Mutating a minibinder against a PqqD family protein

The surface covered by the binder was a largely helical face of a PqqD family protein from a Flavobacteriaceae bacterium, where acidic side chains lay among nonpolar ones. The binder, 92 residues long, met it mainly with its first two helices. All structures and binding outcomes described here were computed, not measured.

Target sequence: MNKITKIKITKEEYKNISKYTAIPIGIVFLEEKKGCYLQGNKEDFEKLLDKLSNYFVEHGTDKKEEINAIGYNIERLIDKLSIIYDEN

Starting binder sequence: PRRRRRRARRSFRLIILLLEVLAKSEDEPTRERYELVIRRLIRRFAEEDDREAVAEVFKEFGDRIFEALSKLPDDVREYLEDLIERLIEALQ

Every mutation was made in the binder, on the best design so far, and judged against that design.

Trial 1 put lysine in place of Arg33 and leucine in place of Arg40, and the predicted call was better. Both sat on helix 2. Lys33 kept the salt bridge to the target's Glu58 but no longer lay against its Val57. Leu40 gave up a salt bridge to the target's Glu65 while still resting on that residue, so this charge pair seemed dispensable. Both mutations were carried forward.

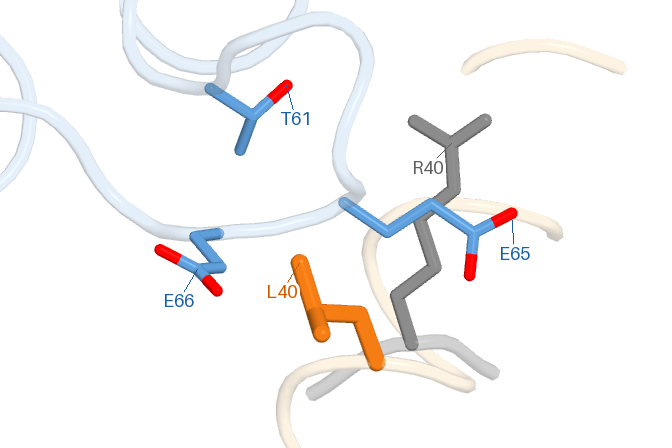
Leucine in place of Arg40 near the target's Thr61, Glu65 and Glu66, with the old side chain gray, the new one orange and target residues blue. Here and below, any dashes link polar atoms that lie close in one sampled model; only those that persist from model to model count as bonds in the text.

In trial 2, the change was asparagine in place of Ser11 and tryptophan in place of Arg44. The modelled hold on the target became far looser. Both original residues had engaged the target's Glu75, by a hydrogen bond and a salt bridge respectively. Asn11 only grazed it, and Trp44 left the target's Ile67 to brush Tyr72. The binder's Leu18 and Leu41 also lost nonpolar contacts, suggesting a wider disturbance.

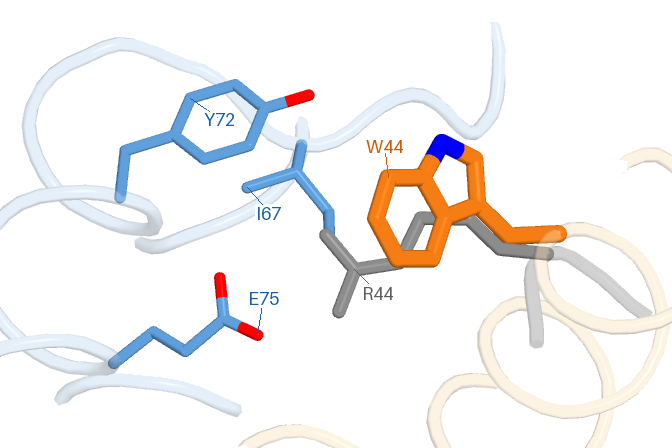
Tryptophan in place of Arg44, with the target's Ile67, Tyr72 and Glu75.

Benchmarked against the best design so far, trial 3, with lysine in place of Arg9 and tryptophan in place of Leu41, ranked far lower for predicted binding. No reliable complex emerged. Arg9 had lacked a stable contact, whereas Leu41 had nestled against the target's Phe56 and Ile67, where a bulky indole ring may not have fitted.

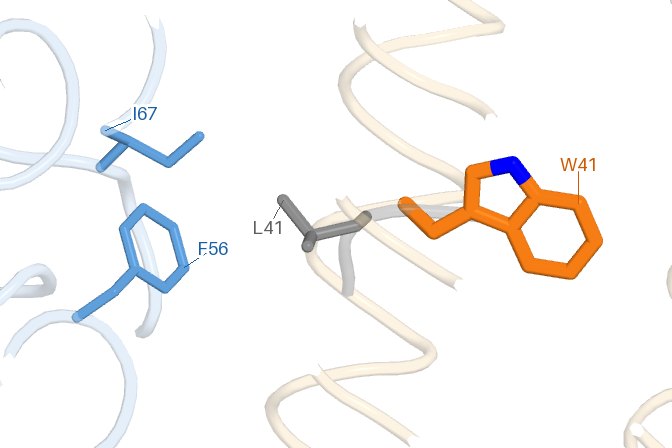
Tryptophan in place of Leu41, with the target's Phe56 and Ile67.

Trial 4 evaluated leucine in place of Val21 with tyrosine in place of Lys33, and the prediction was strongly unfavorable. The model could not place the binder with confidence. Val21 had rested on the target's Asp50, and Lys33 had paired with its Glu58. Tyrosine could not supply that charge, although either mutation might have been responsible.

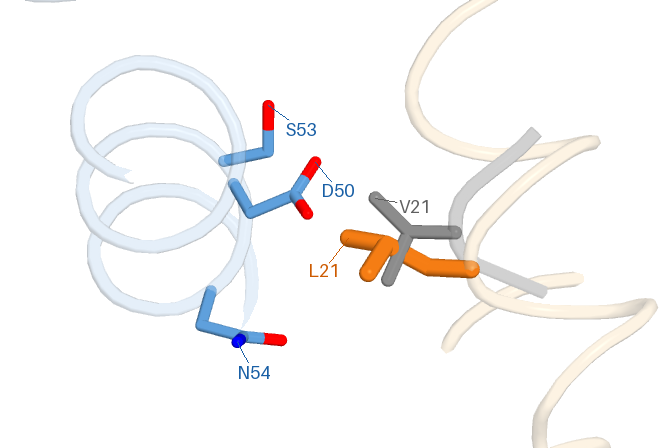
Leucine in place of Val21, with the target's Asp50, Ser53 and Asn54.

The binder of trial 5, with leucine in place of Arg10 and phenylalanine in place of Leu17, was expected to bind far less avidly. Its position on the target was uncertain. Arg10 had lain along the target's Glu75, Arg76 and Asp79, forming a salt bridge with the last, which leucine could not do. Phenylalanine may also have crowded the space Leu17 had occupied against the target's Leu49, Ser53 and Ile78.

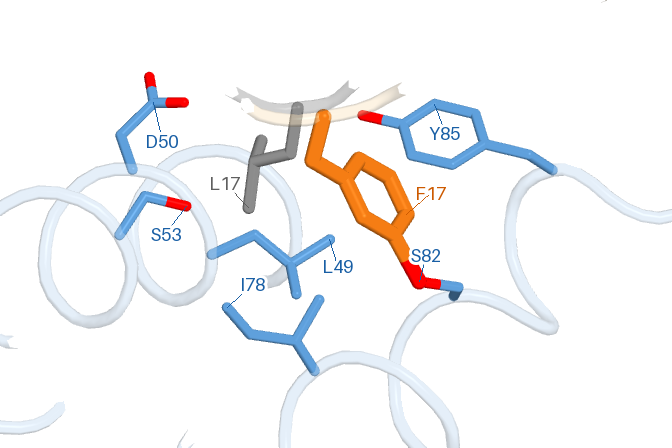
Phenylalanine in place of Leu17, with target residues including Leu49, Ser53 and Ile78.

For trial 6, alanine in place of Leu17 and leucine in place of Ser25, the computed call was better. Ala17 retained contact only with the target's Ile78, and loop position 25 had no lasting contact before or after. The binder's Arg9 gained a salt bridge to the target's Asp79, while its Tyr34 lost a hydrogen bond to the target's Ser53. A smaller residue perhaps let helix 1 settle more comfortably. Both mutations were kept.

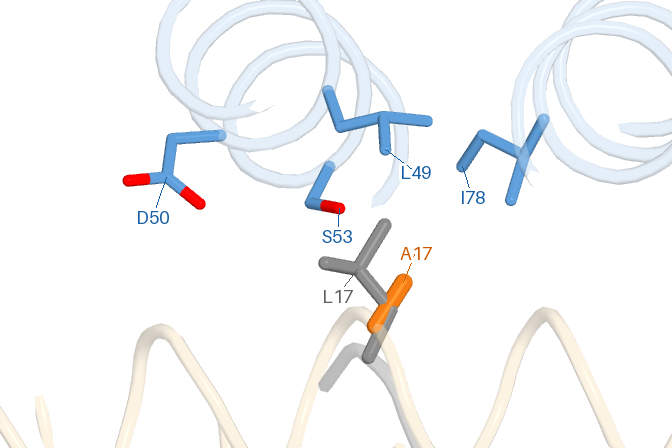
Alanine in place of Leu17, with the target's Leu49, Asp50, Ser53 and Ile78.

Trial 7 introduced isoleucine in place of Arg10, tyrosine in place of Leu40 and valine in place of Arg43. The predicted hold was far looser, with no dependable binding geometry. Leu40 had leaned on the target's Glu65, which Arg43 had scarcely reached. Removing positive charge from position 10, beside the target's Glu75 and Asp79, was a plausible cause but was not tested alone.

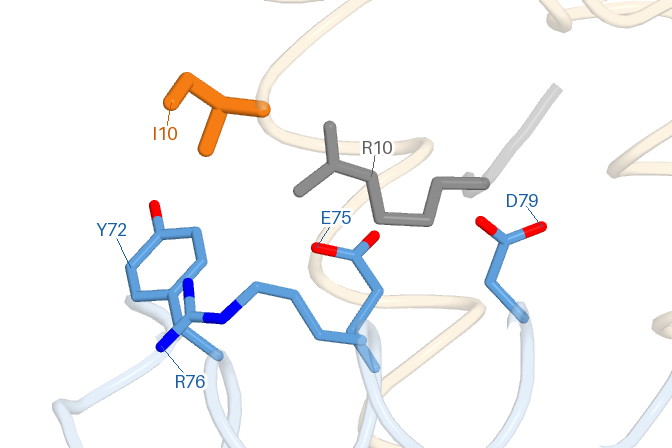
Isoleucine in place of Arg10, laid onto the earlier design's pose, with the target's Tyr72, Glu75, Arg76 and Asp79.

Compared with the best design so far, trial 8, with glutamine in place of Val21 and lysine in place of Glu67, ranked lower for predicted binding. Gln21 touched the target's Asp50 as valine had, and binder position 67, on helix 3, stayed clear of the interface. The salt bridge from the binder's Arg9 to the target's Asp79 disappeared, but the mutated residues' own contacts did not explain the decline.

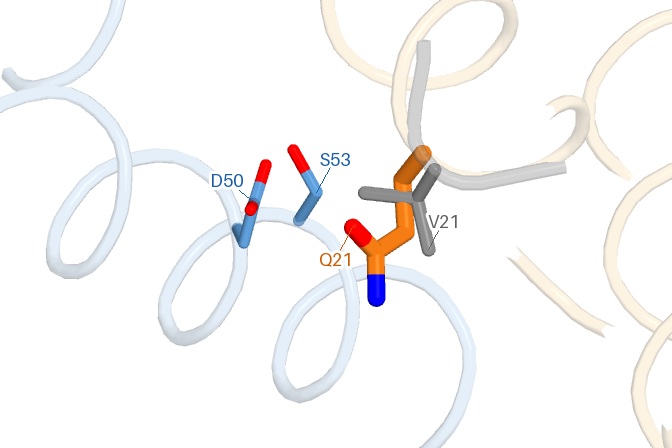
Glutamine in place of Val21, with the target's Asp50 and Ser53.

Trial 9 evaluated leucine in place of Arg6, asparagine in place of Glu20 and phenylalanine in place of Tyr34, and the prediction was favorable. Leu6 and Asn20 made only glancing new contacts with the target's Asp79 and Tyr85, respectively. Phe34 lost tyrosine's hydrogen bonds to the target's Asn54 but lay against both Asn54 and Val57, so the hydroxyl appeared unnecessary. The binder's Arg64 gained a salt bridge to the target's Asp86, while its Arg44 lost the one to Glu75. All three mutations were carried forward, with no way to divide the credit.

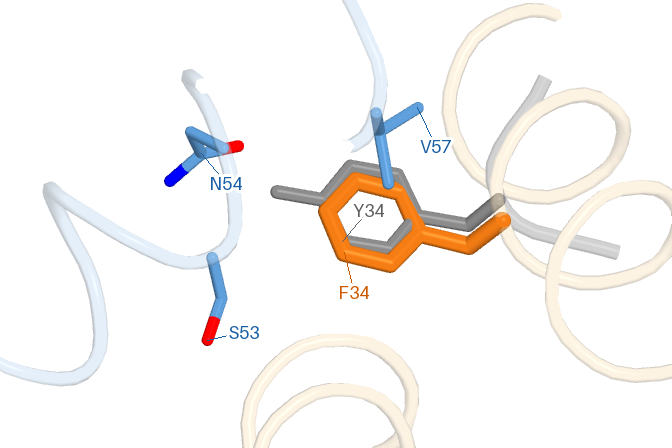
Phenylalanine in place of Tyr34, with the target's Ser53, Asn54 and Val57.

With serine in place of Leu18 and lysine in place of Phe34, the binder of trial 10 was expected to bind far less avidly. No convincing complex formed. Leu18 had covered the target's Ser53, Phe56 and Val57, and Phe34 had shared Val57. A small polar residue and a charged one probably covered this nonpolar patch poorly.

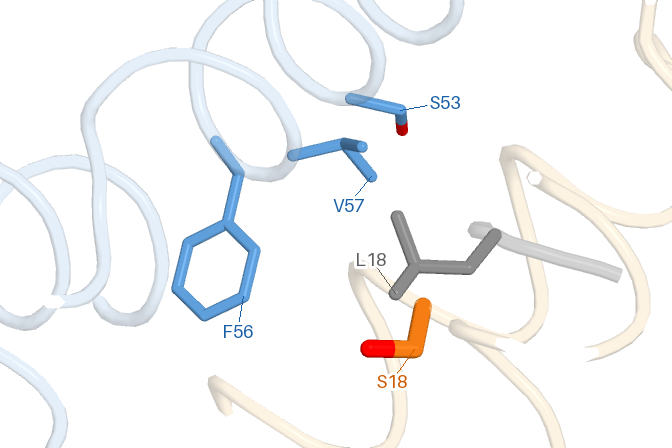
Serine in place of Leu18, laid onto the earlier design's pose, with the target's Ser53, Phe56 and Val57.

Trial 11 put lysine in place of Leu14 and aspartate in place of Arg43, and the predicted call was far worse. The binder found no trustworthy placement. Leu14 had pressed against the target's Phe56 and Glu75, so lysine may have forced a charge against the aromatic ring. Arg43 had held no stable contact, although aspartate added negative charge near an acidic surface.

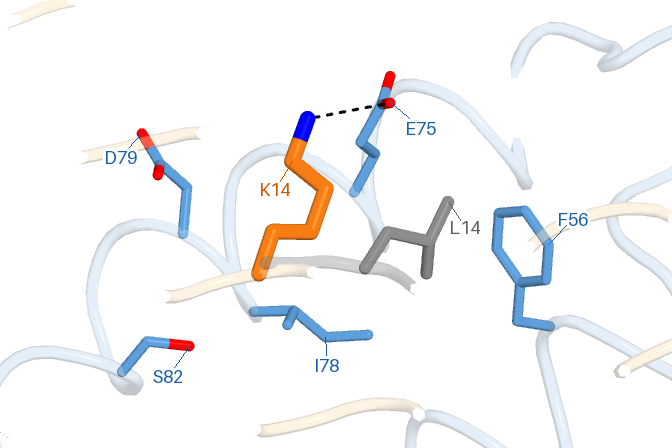
Lysine in place of Leu14, with target residues including Phe56, Glu75 and Ile78.

The change in trial 12 was glutamine in place of Arg10 and tyrosine in place of Lys33. The computed hold was far looser, and the docking was unreliable. These residues had formed salt bridges to the target's Asp79 and Glu58, respectively. Both replacements could form hydrogen bonds, but neither was charged, suggesting that polarity alone was insufficient at one or both sites.

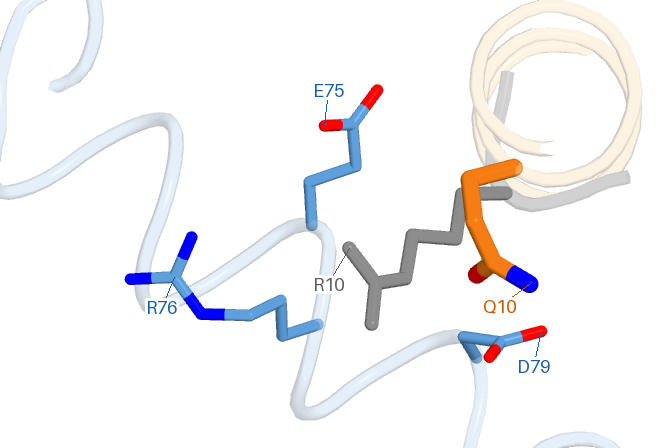
Glutamine in place of Arg10, laid onto the earlier design's pose, with the target's Glu75, Arg76 and Asp79.

Set against the best design so far, trial 13, with glutamine in place of Val21 and methionine in place of Leu41, ranked about equally for predicted binding. Gln21 reached beyond the target's Asp50 to Ser53 and hydrogen bonded to Asn54. Met41, nonpolar and flexible, kept the target's Phe56 and added Ile67, though the binder's Leu18 slipped off the target's Val57. The new contacts brought no net advantage, and neither mutation was kept.

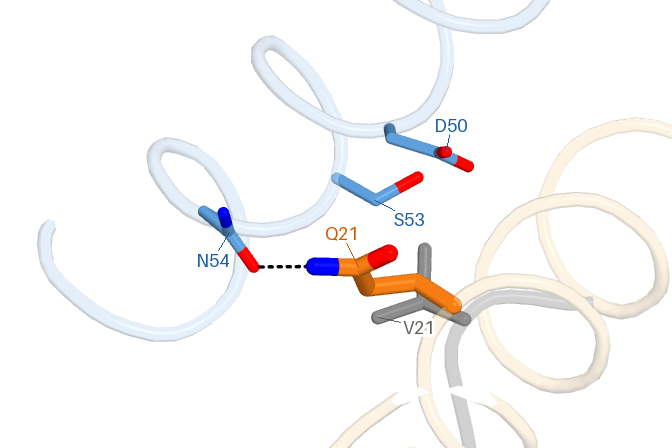
Glutamine in place of Val21, with the target's Asp50, Ser53 and Asn54.

Trial 14 evaluated arginine in place of Ser11 with asparagine in place of Phe34, and the prediction was roughly neutral. Arg11 turned a marginal contact with the target's Glu75 into a salt bridge, while Asn34 only skimmed the target's Val57, which phenylalanine had covered. A gain may have offset a loss. The best design so far stood.

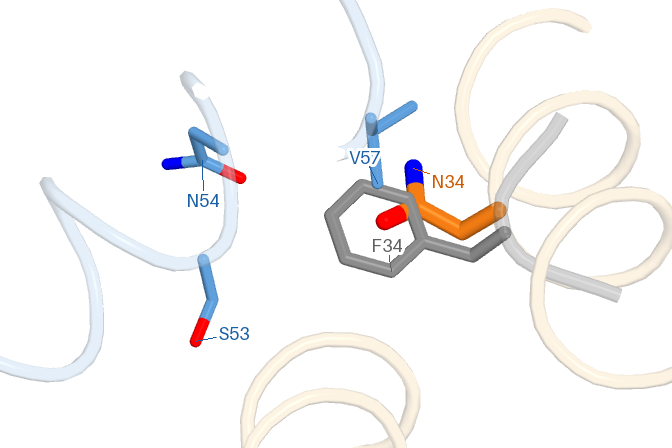
Asparagine in place of Phe34, with the target's Ser53, Asn54 and Val57.

The binder of trial 15, carrying phenylalanine in place of Arg9 and lysine in place of Leu41, was expected to bind far less avidly. The model settled on no credible arrangement. Arg9 had only brushed the target's Asp79, but Leu41 had sat against its Phe56. Since methionine had been tolerated there, the charge of lysine was a likely liability.

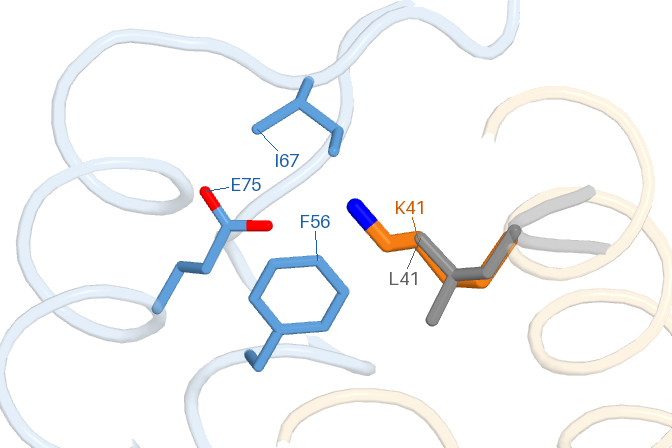
Lysine in place of Leu41, laid onto the earlier design's pose, with the target's Phe56, Ile67 and Glu75.

For trial 16, tyrosine in place of Arg10 and lysine in place of Arg44, the computed call was far worse. The complex could not be modelled reliably. Tyrosine could not preserve the salt bridge to the target's Asp79. Lysine kept the charge of Arg44 but lacked its broad guanidinium group, which may have mattered where arginine had touched the target's Ile67 and hydrogen bonded to Tyr72.

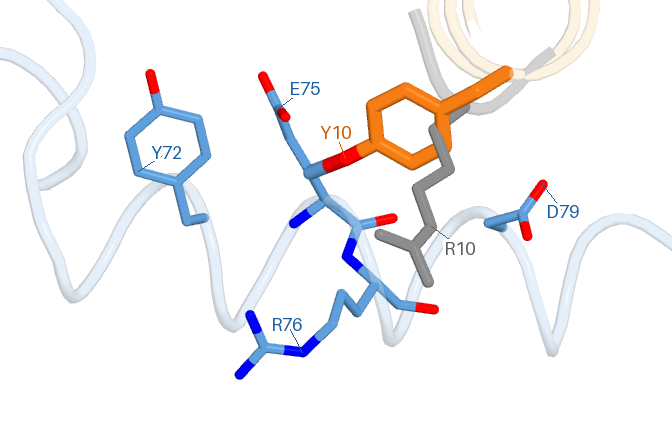
Tyrosine in place of Arg10, with the target's Tyr72, Glu75, Arg76 and Asp79.

Trial 17 put phenylalanine in place of Lys33 and threonine in place of Phe34, and the modelled hold was far looser. Phe33 traded the salt bridge to the target's Glu58 for contact with Val57, which Thr34 hardly reached. The binder's Leu18 and Val37 also came away from the target's Val57, and its Leu41 from Phe56, suggesting that the nonpolar center had loosened.

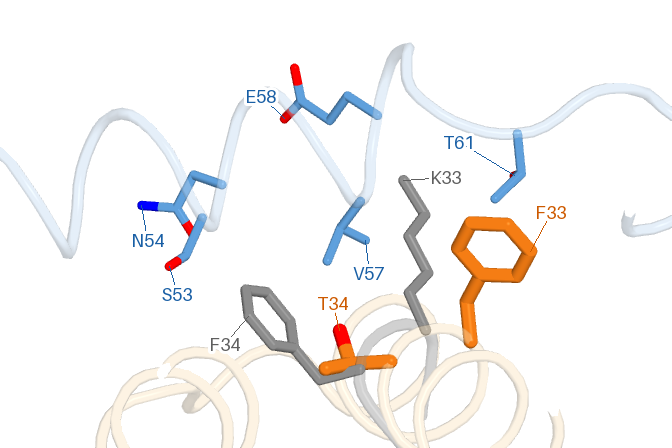
Threonine in place of Phe34 and phenylalanine in place of Lys33, with target residues including Asn54, Val57 and Glu58.

Benchmarked against the best design so far, trial 18, with lysine in place of Arg13 and isoleucine in place of Val37, ranked far lower for predicted binding. No well-defined complex resulted. Arg13 had bridged the target's Asp79 and Asp86, hydrogen bonded to the Asp79 backbone and touched Ser82, a network lysine might not sustain. Alternatively, isoleucine may have been too large where Val37 had met the target's Phe56 and Val57.

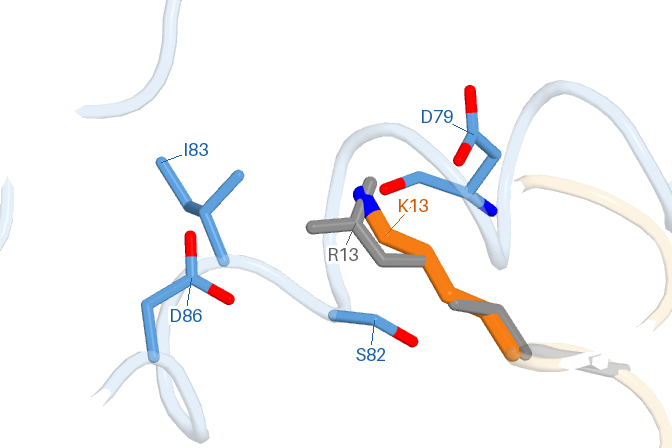
Lysine in place of Arg13, laid onto the earlier design's pose, with the target's Asp79, Ser82, Ile83 and Asp86.

Trial 19 evaluated glutamine in place of Val21, lysine in place of Arg31 and lysine in place of Arg64, and the prediction was about neutral. Gln21 again added the target's Ser53 and a hydrogen bond to Asn54. Binder position 31 remained uninvolved, and Lys64 lay against the target's Tyr85 instead of pairing with Asp86. The exchanges may have balanced out, and none was kept.

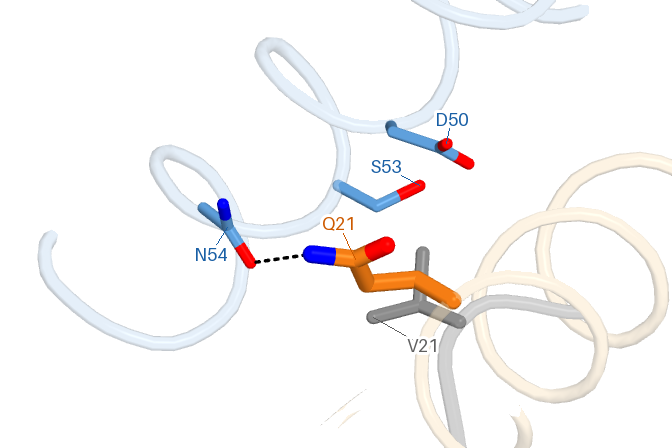
Glutamine in place of Val21, with the target's Asp50, Ser53 and Asn54.

The best design overall was that of trial 9, which combined the mutations of trials 1, 6 and 9. It was predicted to bind far better than the starting design, with a confidently modelled interface.

Final binder sequence: PRRRRLRARRSFRLIIALLNVLAKLEDEPTREKFELVIRLLIRRFAEEDDREAVAEVFKEFGDRIFEALSKLPDDVREYLEDLIERLIEALQ

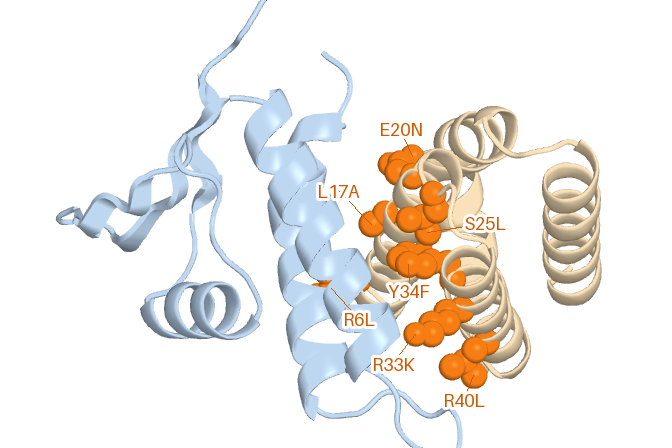
The whole final complex, with the target pale blue, the binder pale orange and side chains that differ from the start as orange spheres.

Taken together, the predictions favored a closely fitted nonpolar center flanked by positive charges, although mutations always came in groups, so each preference remained an inference. The target's Phe56 and Val57 were covered by the binder's Leu14, Leu18, Phe34, Val37 and Leu41. Position 41 also accepted methionine, and a small alanine at 17 suited the target's Ile78. Around this center, the predictions favored arginine at binder positions 10 and 13 for the target's Asp79 and Asp86, lysine at 33 for Glu58, and arginine at 44 beside Ile67 and Tyr72. The binder's Lys24 and Arg64 added salt bridges to the target's Asp50 and Asp86, while position 40 needed no charge. The changes to avoid, by these predictions, were charged or bulkier residues in the center, an aromatic residue at 33, and replacement of Arg10, Arg13 or Arg44.